Student: The target is a cupin domain-containing protein from Rhodanobacteraceae: MTAAMLVMGSAGAQDAPSAAPQAKRTVLDTHDQSGVPGKEIVIGTAELPAGAVIGWHSHEGDESGYVLRGNLVLKTRGKPDQLLKAGDHFFNERGAVHSLAAAPGSEGGAALSTWIVDKGKPLAQPAR

The starting nanobody, numbered sequentially along its chain: QVQLQESGGGLVQAGGSLRLSCAASGFTVSTYSMGWYRQAPGKEREFVAAINKYGKTDYADSVKGRFTISRDNAKNTVYLQMNSLKPEDTAVYYCAAKEIFGWLLLYYWGQGTQVTVSS

This is the structural model for those sequences.
Amino acid sequence: MTAAMLVMGSAGAQDAPSAAPQAKRTVLDTHDQSGVPGKEIVIGTAELPAGAVIGWHSHEGDESGYVLRGNLVLKTRGKPDQLLKAGDHFFNERGAVHSLAAAPGSEGGAALSTWIVDKGKPLAQPAR
Amino acid sequence: QVQLQESGGGLVQAGGSLRLSCAASGFTVSTYSMGWYRQAPGKEREFVAAINKYGKTDYADSVKGRFTISRDNAKNTVYLQMNSLKPEDTAVYYCAAKEIFGWLLLYYWGQGTQVTVSS
């Protein structure tokens, strides 16, 4: 087992209740960060059906996000919750412990994110 | 089954050279981002060099101009040519392959090869 199986801990995400589907996350691509050795840019999407939650986690670098559709809630340790709608943006700095969820009572939504993170580490670290 | 095996480490005097090899099996090195990382005792593993599937290279500032990453697709092997070695280059050197799998960035690691640079 030479693979870093820590990536199996998919961001500490909770399974949705049996009635709600799970969030669907996809890494679309990665690139070397120009001018900054050992960093990589990652781009990906998250689709959150009604009731879906991406559990508490952090990244080894900054995340900039943009809400593609719907209504989401971003929770961040030590900060007020952010209600987000299509066209809104958000930012999670390195080490910020956060969770993204479908807004309560909504049909959920989707976000696009980019990260600038350390090469050789998992994209997300589960947290509490 | 992905496997990476490093070789070519050893003891060398400062100013000397070594060439590390990373033989890969279970995948084709030209289709992955391949890299070298190193870990000195008591320190975190740090980035040394990478080569992407298009052949573009990336180097840590501390090794730029001294180290060269390359690959030989026919041998399914990645190399790190290390010139002008310094005592601070002493570390276990690891080969890595990066794979995008759904929502995951998977890193496959070799077992490492020791490089010791004496003054």

Every structure and binding outcome here is a prediction from a modelled interface, not a measurement.

Would the binder bind better or worse after L105V?

Tutor: Far worse, by prediction. Leu105, in the binder's CDR3 loop, rests against the target's Thr30 and Leu123. With valine, the binder has no reliable placement on the target. Valine is also hydrophobic, but it is shorter and branches closer to the backbone, so it probably cannot fill the same space.

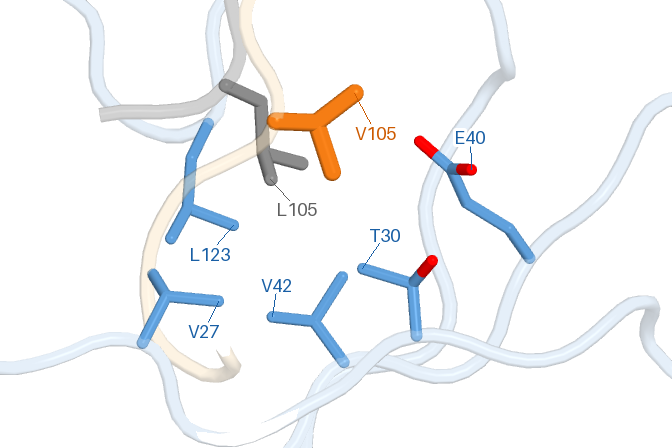
L105V laid onto the earlier pose, with the old side chain gray, the new one orange, and target residues including Thr30 and Leu123 blue. Dashes in these pictures mark polar contacts in a single prediction; only those that persist from model to model count as bonds in the text.

Student: Would Y107V leave the binder binding any differently from the incumbent, our best design so far?

Tutor: Yes, it is predicted to bind far more weakly. Tyr107 in CDR3 hydrogen-bonds to the target's Glu40 and to the backbone of its Gly120, while lying against that glycine. The mutant's pose is uncertain. Glycine leaves backbone exposed for a flat ring to cover, and valine presumably misses both that fit and the hydrogen bonds.

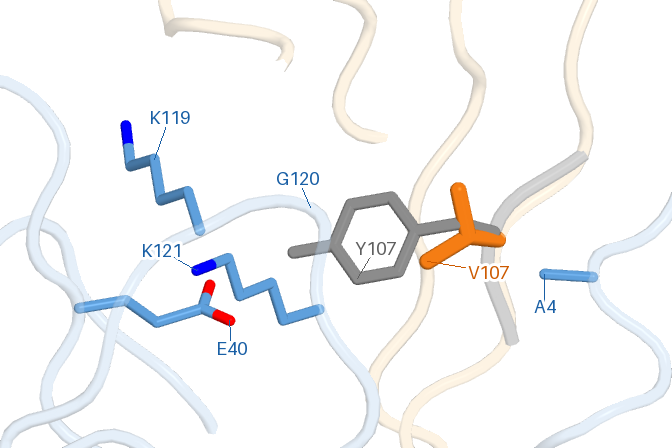
Y107V laid onto the earlier pose, near target Glu40, Lys119, Gly120 and Lys121.

Student: Would the Y107F mutant bind weaker than the incumbent, or stronger?

Tutor: Much weaker, the prediction says, with no dependable pose. Phenylalanine keeps the ring and removes only the hydroxyl. That suggests covering the target's Gly120 is not enough, and that tyrosine's ability to hydrogen-bond matters here.

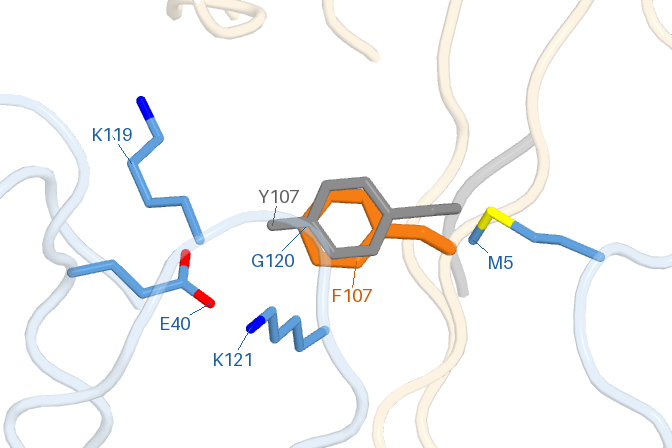
Y107F beside target Glu40, Lys119, Gly120 and Lys121.

Student: If D58A went into the binder, would the complex be more or less stable?

Tutor: Less stable, as modelled. Asp58 in CDR2 forms a salt bridge with target Lys119 and a hydrogen bond to the backbone of target Gly38, though it also sits near the like-charged target Asp32. Alanine removes both attraction and repulsion, and leaves the pose in doubt. The favorable contacts appear to outweigh the charge conflict.

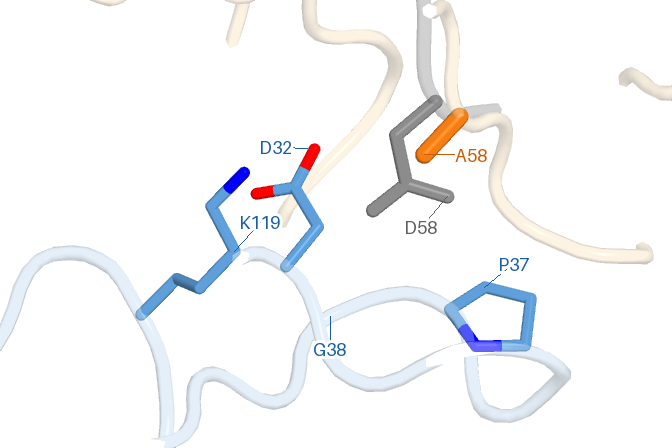
D58A among target Asp32, Pro37, Gly38 and Lys119.

Student: How does W103D affect the thermodynamic favorability of binding?

Tutor: It is computed to drop sharply. Trp103 in CDR3 lies against target Arg25, and aromatic rings make good partners for arginine's flat, charged end. Aspartate might seem a match by charge, yet no convincing pose emerges. This spot probably needs a broad packing surface more than a negative charge.

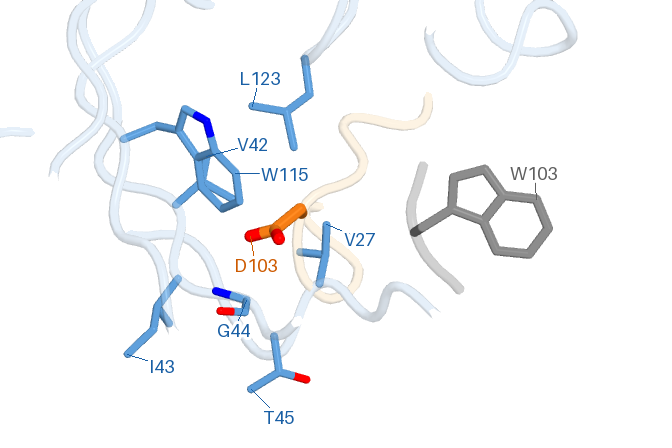
W103D laid onto the earlier pose, with target residues including Val27, Val42, Trp115 and Leu123.

Student: Does Y107T improve binding, or is it a liability?

Tutor: It is a major predicted liability, and the binder cannot be placed with confidence. Threonine has a hydroxyl, but carries it close to the backbone. It probably cannot reach target Glu40 or Gly120 as tyrosine does, and it has no ring to pack with.

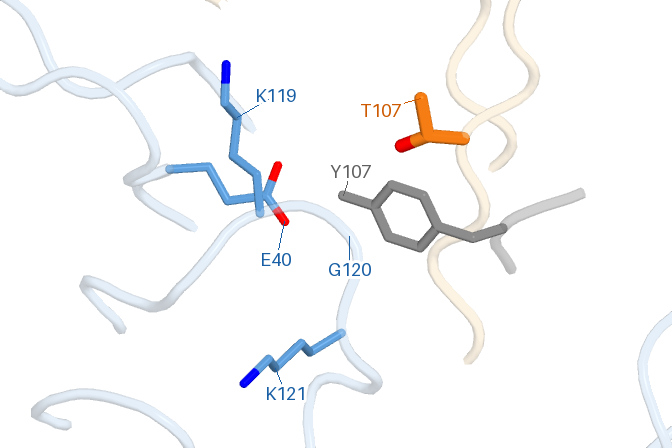
Y107T with target Glu40, Lys119, Gly120 and Lys121.

Student: Would binding be better or worse after Y107D?

Tutor: Far worse is the expectation, with no trustworthy pose. The target's Lys119 and Lys121 might seem inviting, but tyrosine's partners are target Glu40 and Gly120. Aspartate gives up the ring and the hydrogen-bond donor, and Glu40 may repel it.

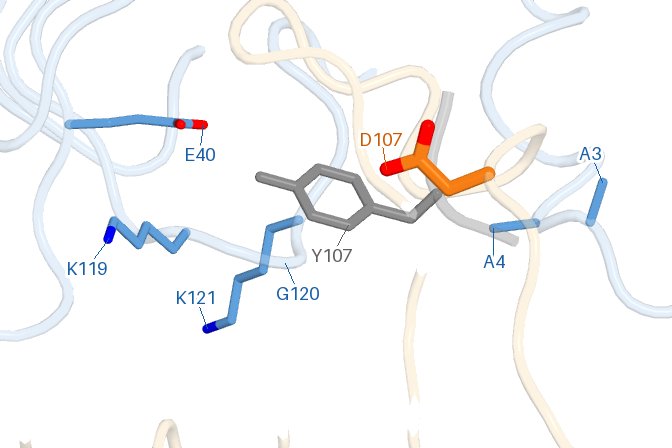
Y107D laid onto the earlier pose, near target Glu40, Lys119, Gly120 and Lys121.

Student: Would T57L make the binder bind any differently from the incumbent?

Tutor: Yes, far more strongly by prediction, so this mutant becomes the incumbent. Thr57 in CDR2 has no consistent contact with the target, and leucine only grazes target Asp32. The contacts do not explain so large a gain. Leucine might help position the neighboring binder residue Asp58, but that is conjecture.

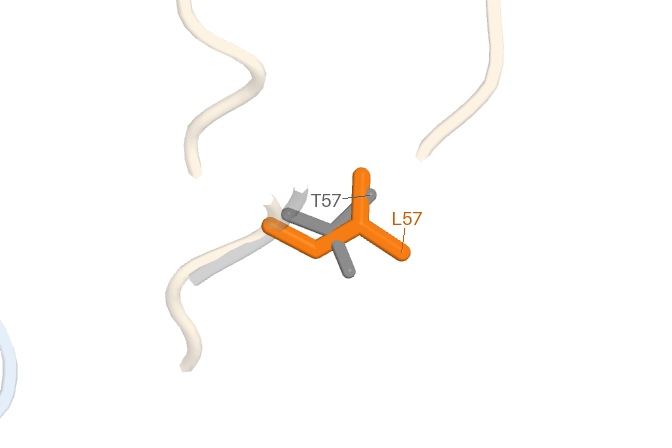
T57L, with no target residue close enough to be drawn.

Student: With T57L carried forward, would L104I bind weaker or stronger?

Tutor: Far weaker, as computed. Leu104 in CDR3 only brushes target Leu6, yet isoleucine leaves the pose unresolved. That faint contact hardly accounts for the loss. Moving the branch nearer the backbone may disturb the loop between the binder's Trp103 and Leu105, which both meet the target.

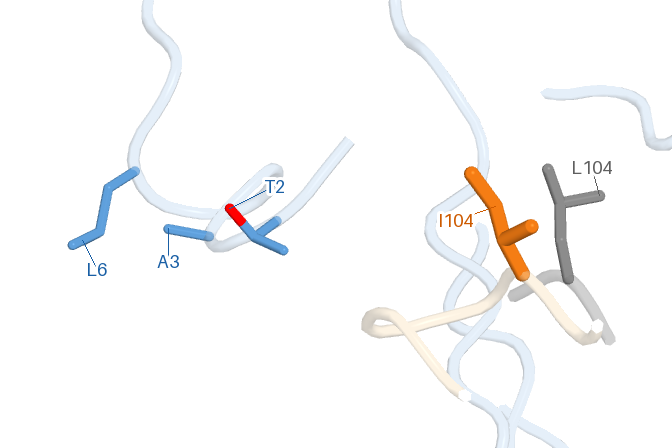
L104I near target Thr2, Ala3 and Leu6.

Student: Would Y107K make the complex more or less stable?

Tutor: Much less stable, by prediction. In the incumbent, Tyr107 hydrogen-bonds to target Glu40 and the Gly120 backbone, and rests on target Gly120 and Lys121. Lysine could in principle pair with Glu40, but no reliable pose supports that. A flexible chain probably replaces the ring poorly, and the target's nearby lysines may repel it.

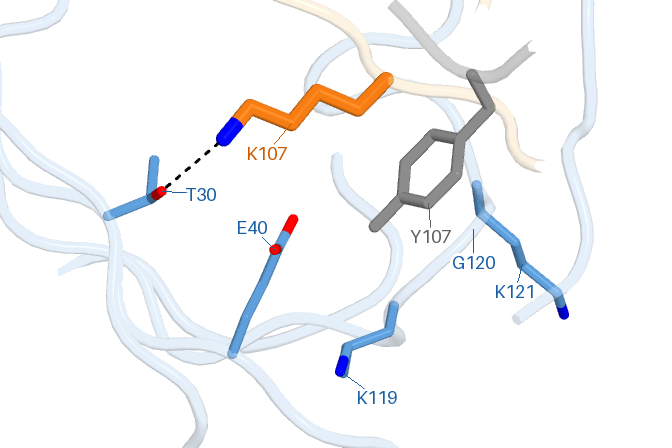
Y107K with target Thr30, Glu40, Lys119, Gly120 and Lys121.

Student: What does G102Y do to the favorability of binding?

Tutor: It falls steeply in the prediction. Gly102 in CDR3 makes a backbone-to-backbone hydrogen bond with Val27, on a target strand. Tyrosine keeps that bond, so the contacts leave the loss unexplained. The loop may need a backbone shape that glycine adopts easily, or may have little room for a ring.

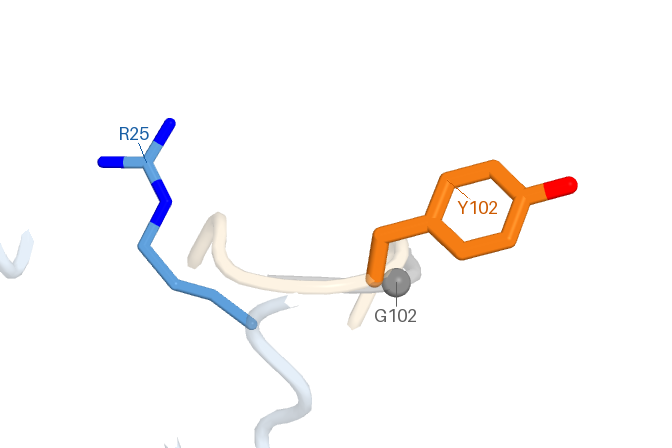
G102Y beside target Arg25.

Student: Does K98N help binding, or is it a liability?

Tutor: It is expected to be a serious liability. Lys98 in CDR3 hydrogen-bonds to target Thr30 and forms a salt bridge with target Glu40. With asparagine, the binder's placement is uncertain. Being shorter and neutral, it probably lacks both the reach and the charge this site calls for.

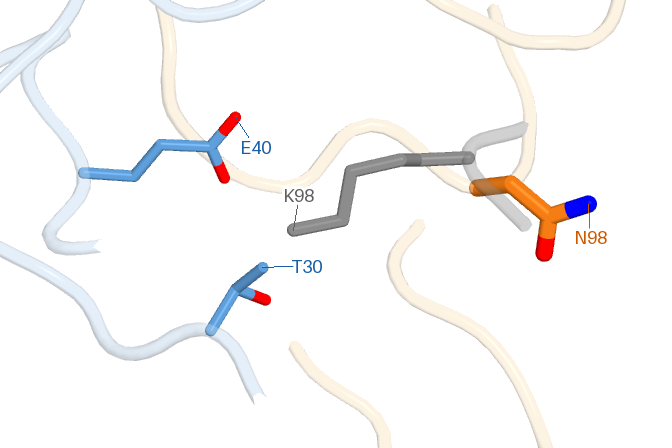
K98N laid onto the earlier pose, with target Thr30 and Glu40.

Student: Would the binder do better or worse with Y107E?

Tutor: Far worse, as modelled, with no settled pose. Glutamate reaches farther than aspartate, but it still cannot lay a ring over target Gly120 and Lys121. It would also put a negative charge near target Glu40, where tyrosine offers a hydrogen bond.

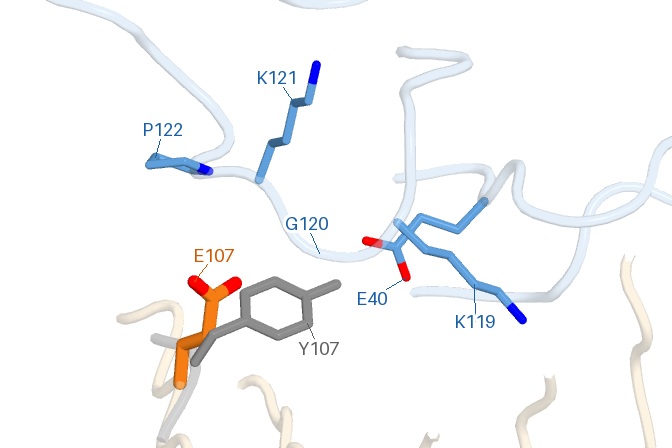
Y107E laid onto the earlier pose, near target Glu40, Gly120 and Lys121.

Student: Would Y59F change how the binder holds the target?

Tutor: Yes, the predicted hold is weaker. Tyr59 in CDR2 makes only glancing contact with target Pro37, and phenylalanine does the same, so the contacts offer no explanation. The missing hydroxyl may matter to the binder's own structure.

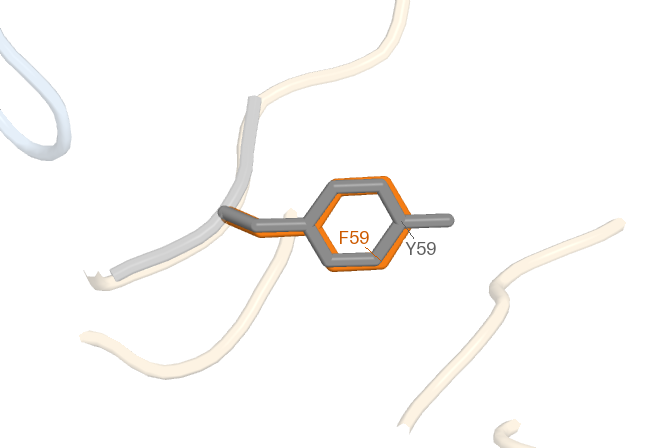
Y59F, with no target residue near enough to be drawn.

Student: Would the K98R mutant bind weaker than the incumbent, or stronger?

Tutor: Far stronger, by prediction, and K98R joins T57L in the incumbent. Like lysine, arginine hydrogen-bonds to target Thr30 and forms a salt bridge with target Glu40. Its longer side chain ends in a flat group with several donors, which may span those partners better. Meanwhile, the binder's Tyr107 loses its hydrogen bond to Glu40, so that bond appears dispensable once arginine is present.

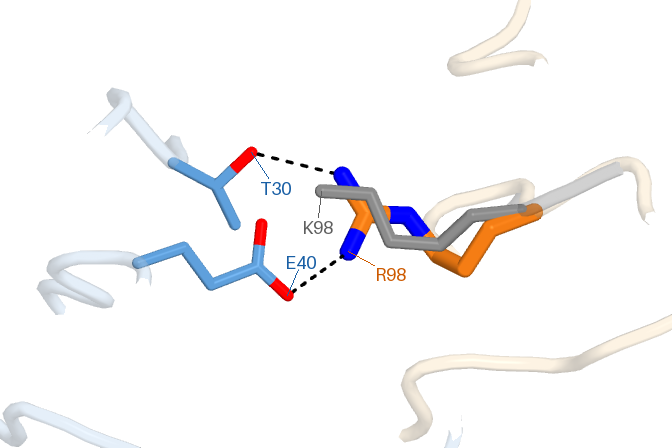
K98R with target Thr30 and Glu40.

Student: If W103F went in, would the complex be more or less stable?

Tutor: About equally stable, as computed, so the incumbent keeps tryptophan. Phenylalanine still lies against target Arg25 and also meets target Thr26, Trp115 and Leu123. Touching more residues need not bring a gain. Taken with W103D, this suggests the position wants an aromatic surface and that either ring will serve.

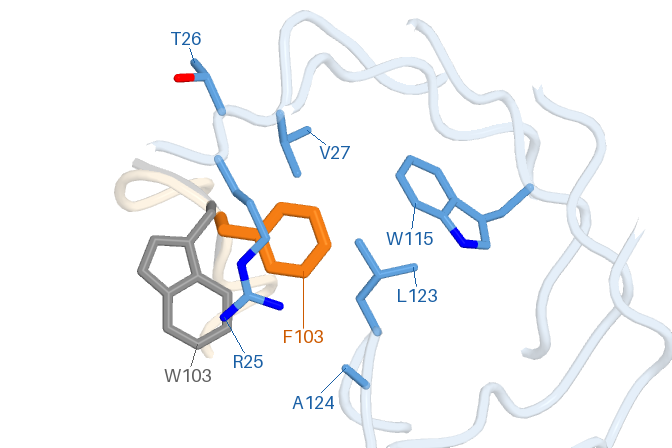
W103F among target residues including Arg25, Thr26, Trp115 and Leu123.

Student: How is the favorability of binding affected by K53N?

Tutor: It is predicted to go down a long way. Lys53 in CDR2 forms a salt bridge with target Asp29, whereas asparagine finds no lasting target contact. The pose shifts, and the binder's Ile100 no longer rests against Asp29. The salt bridge therefore seems to help hold the binder in position.

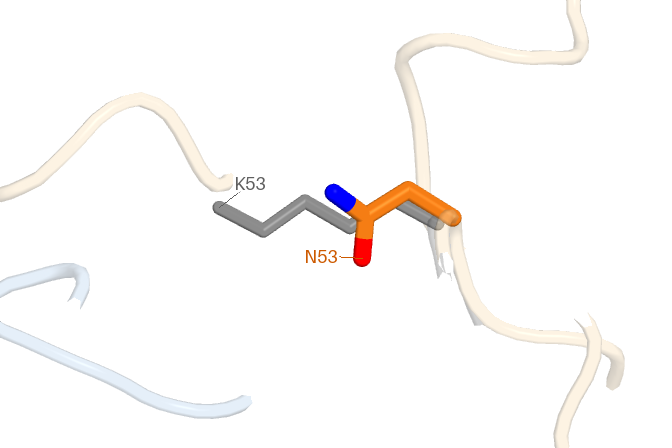
K53N with the old binder laid onto the new pose and no target residue close enough to be drawn.

Student: Which design is best overall?

Tutor: The T57L/K98R mutant, which has a confidently modelled interface and is predicted to bind far better than the start: QVQLQESGGGLVQAGGSLRLSCAASGFTVSTYSMGWYRQAPGKEREFVAAINKYGKLDYADSVKGRFTISRDNAKNTVYLQMNSLKPEDTAVYYCAAREIFGWLLLYYWGQGTQVTVSS

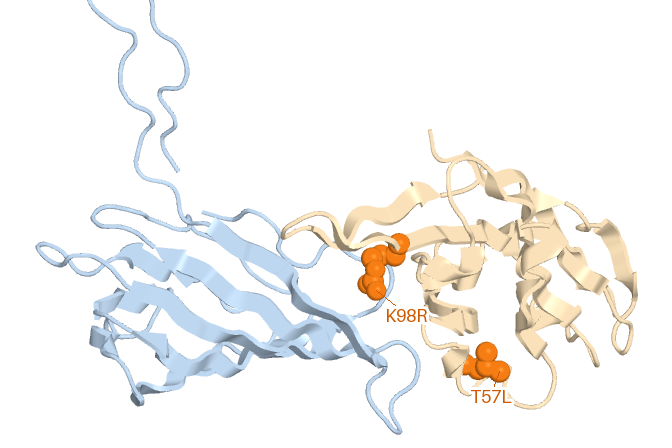
The whole final complex, with the target pale blue, the binder pale orange and the T57L/K98R side chains as orange spheres.

Student: What does this target want from a binder?

Tutor: The predictions favor long, positive side chains facing its acidic strand residues: binder Arg98 at target Glu40 and Thr30, and binder Lys53 at target Asp29. Binder Asp58 supplies the opposite charge for target Lys119.

They also favor well-fitted packing from CDR3. That means tyrosine at 107 against target Gly120, tryptophan or phenylalanine at 103 against target Arg25, and leucine at 105, which in the final design meets target Val27 and Leu123. The binder's framework residues Tyr37, Phe47 and Trp109 cover the target loops around Pro37 and Gly120, though no mutant tests them. Binder Leu57, Tyr59, Gly102 and Leu104 are preferred for reasons the contacts do not reveal.

The predictions argue against swapping the binder's salt-bridging residues at 53, 58 and 98 for short, neutral ones, or putting an acid at 103 or a bulky ring at 102. They also disfavor branching near the backbone at 104 or 105, and replacing Tyr107, even with phenylalanine.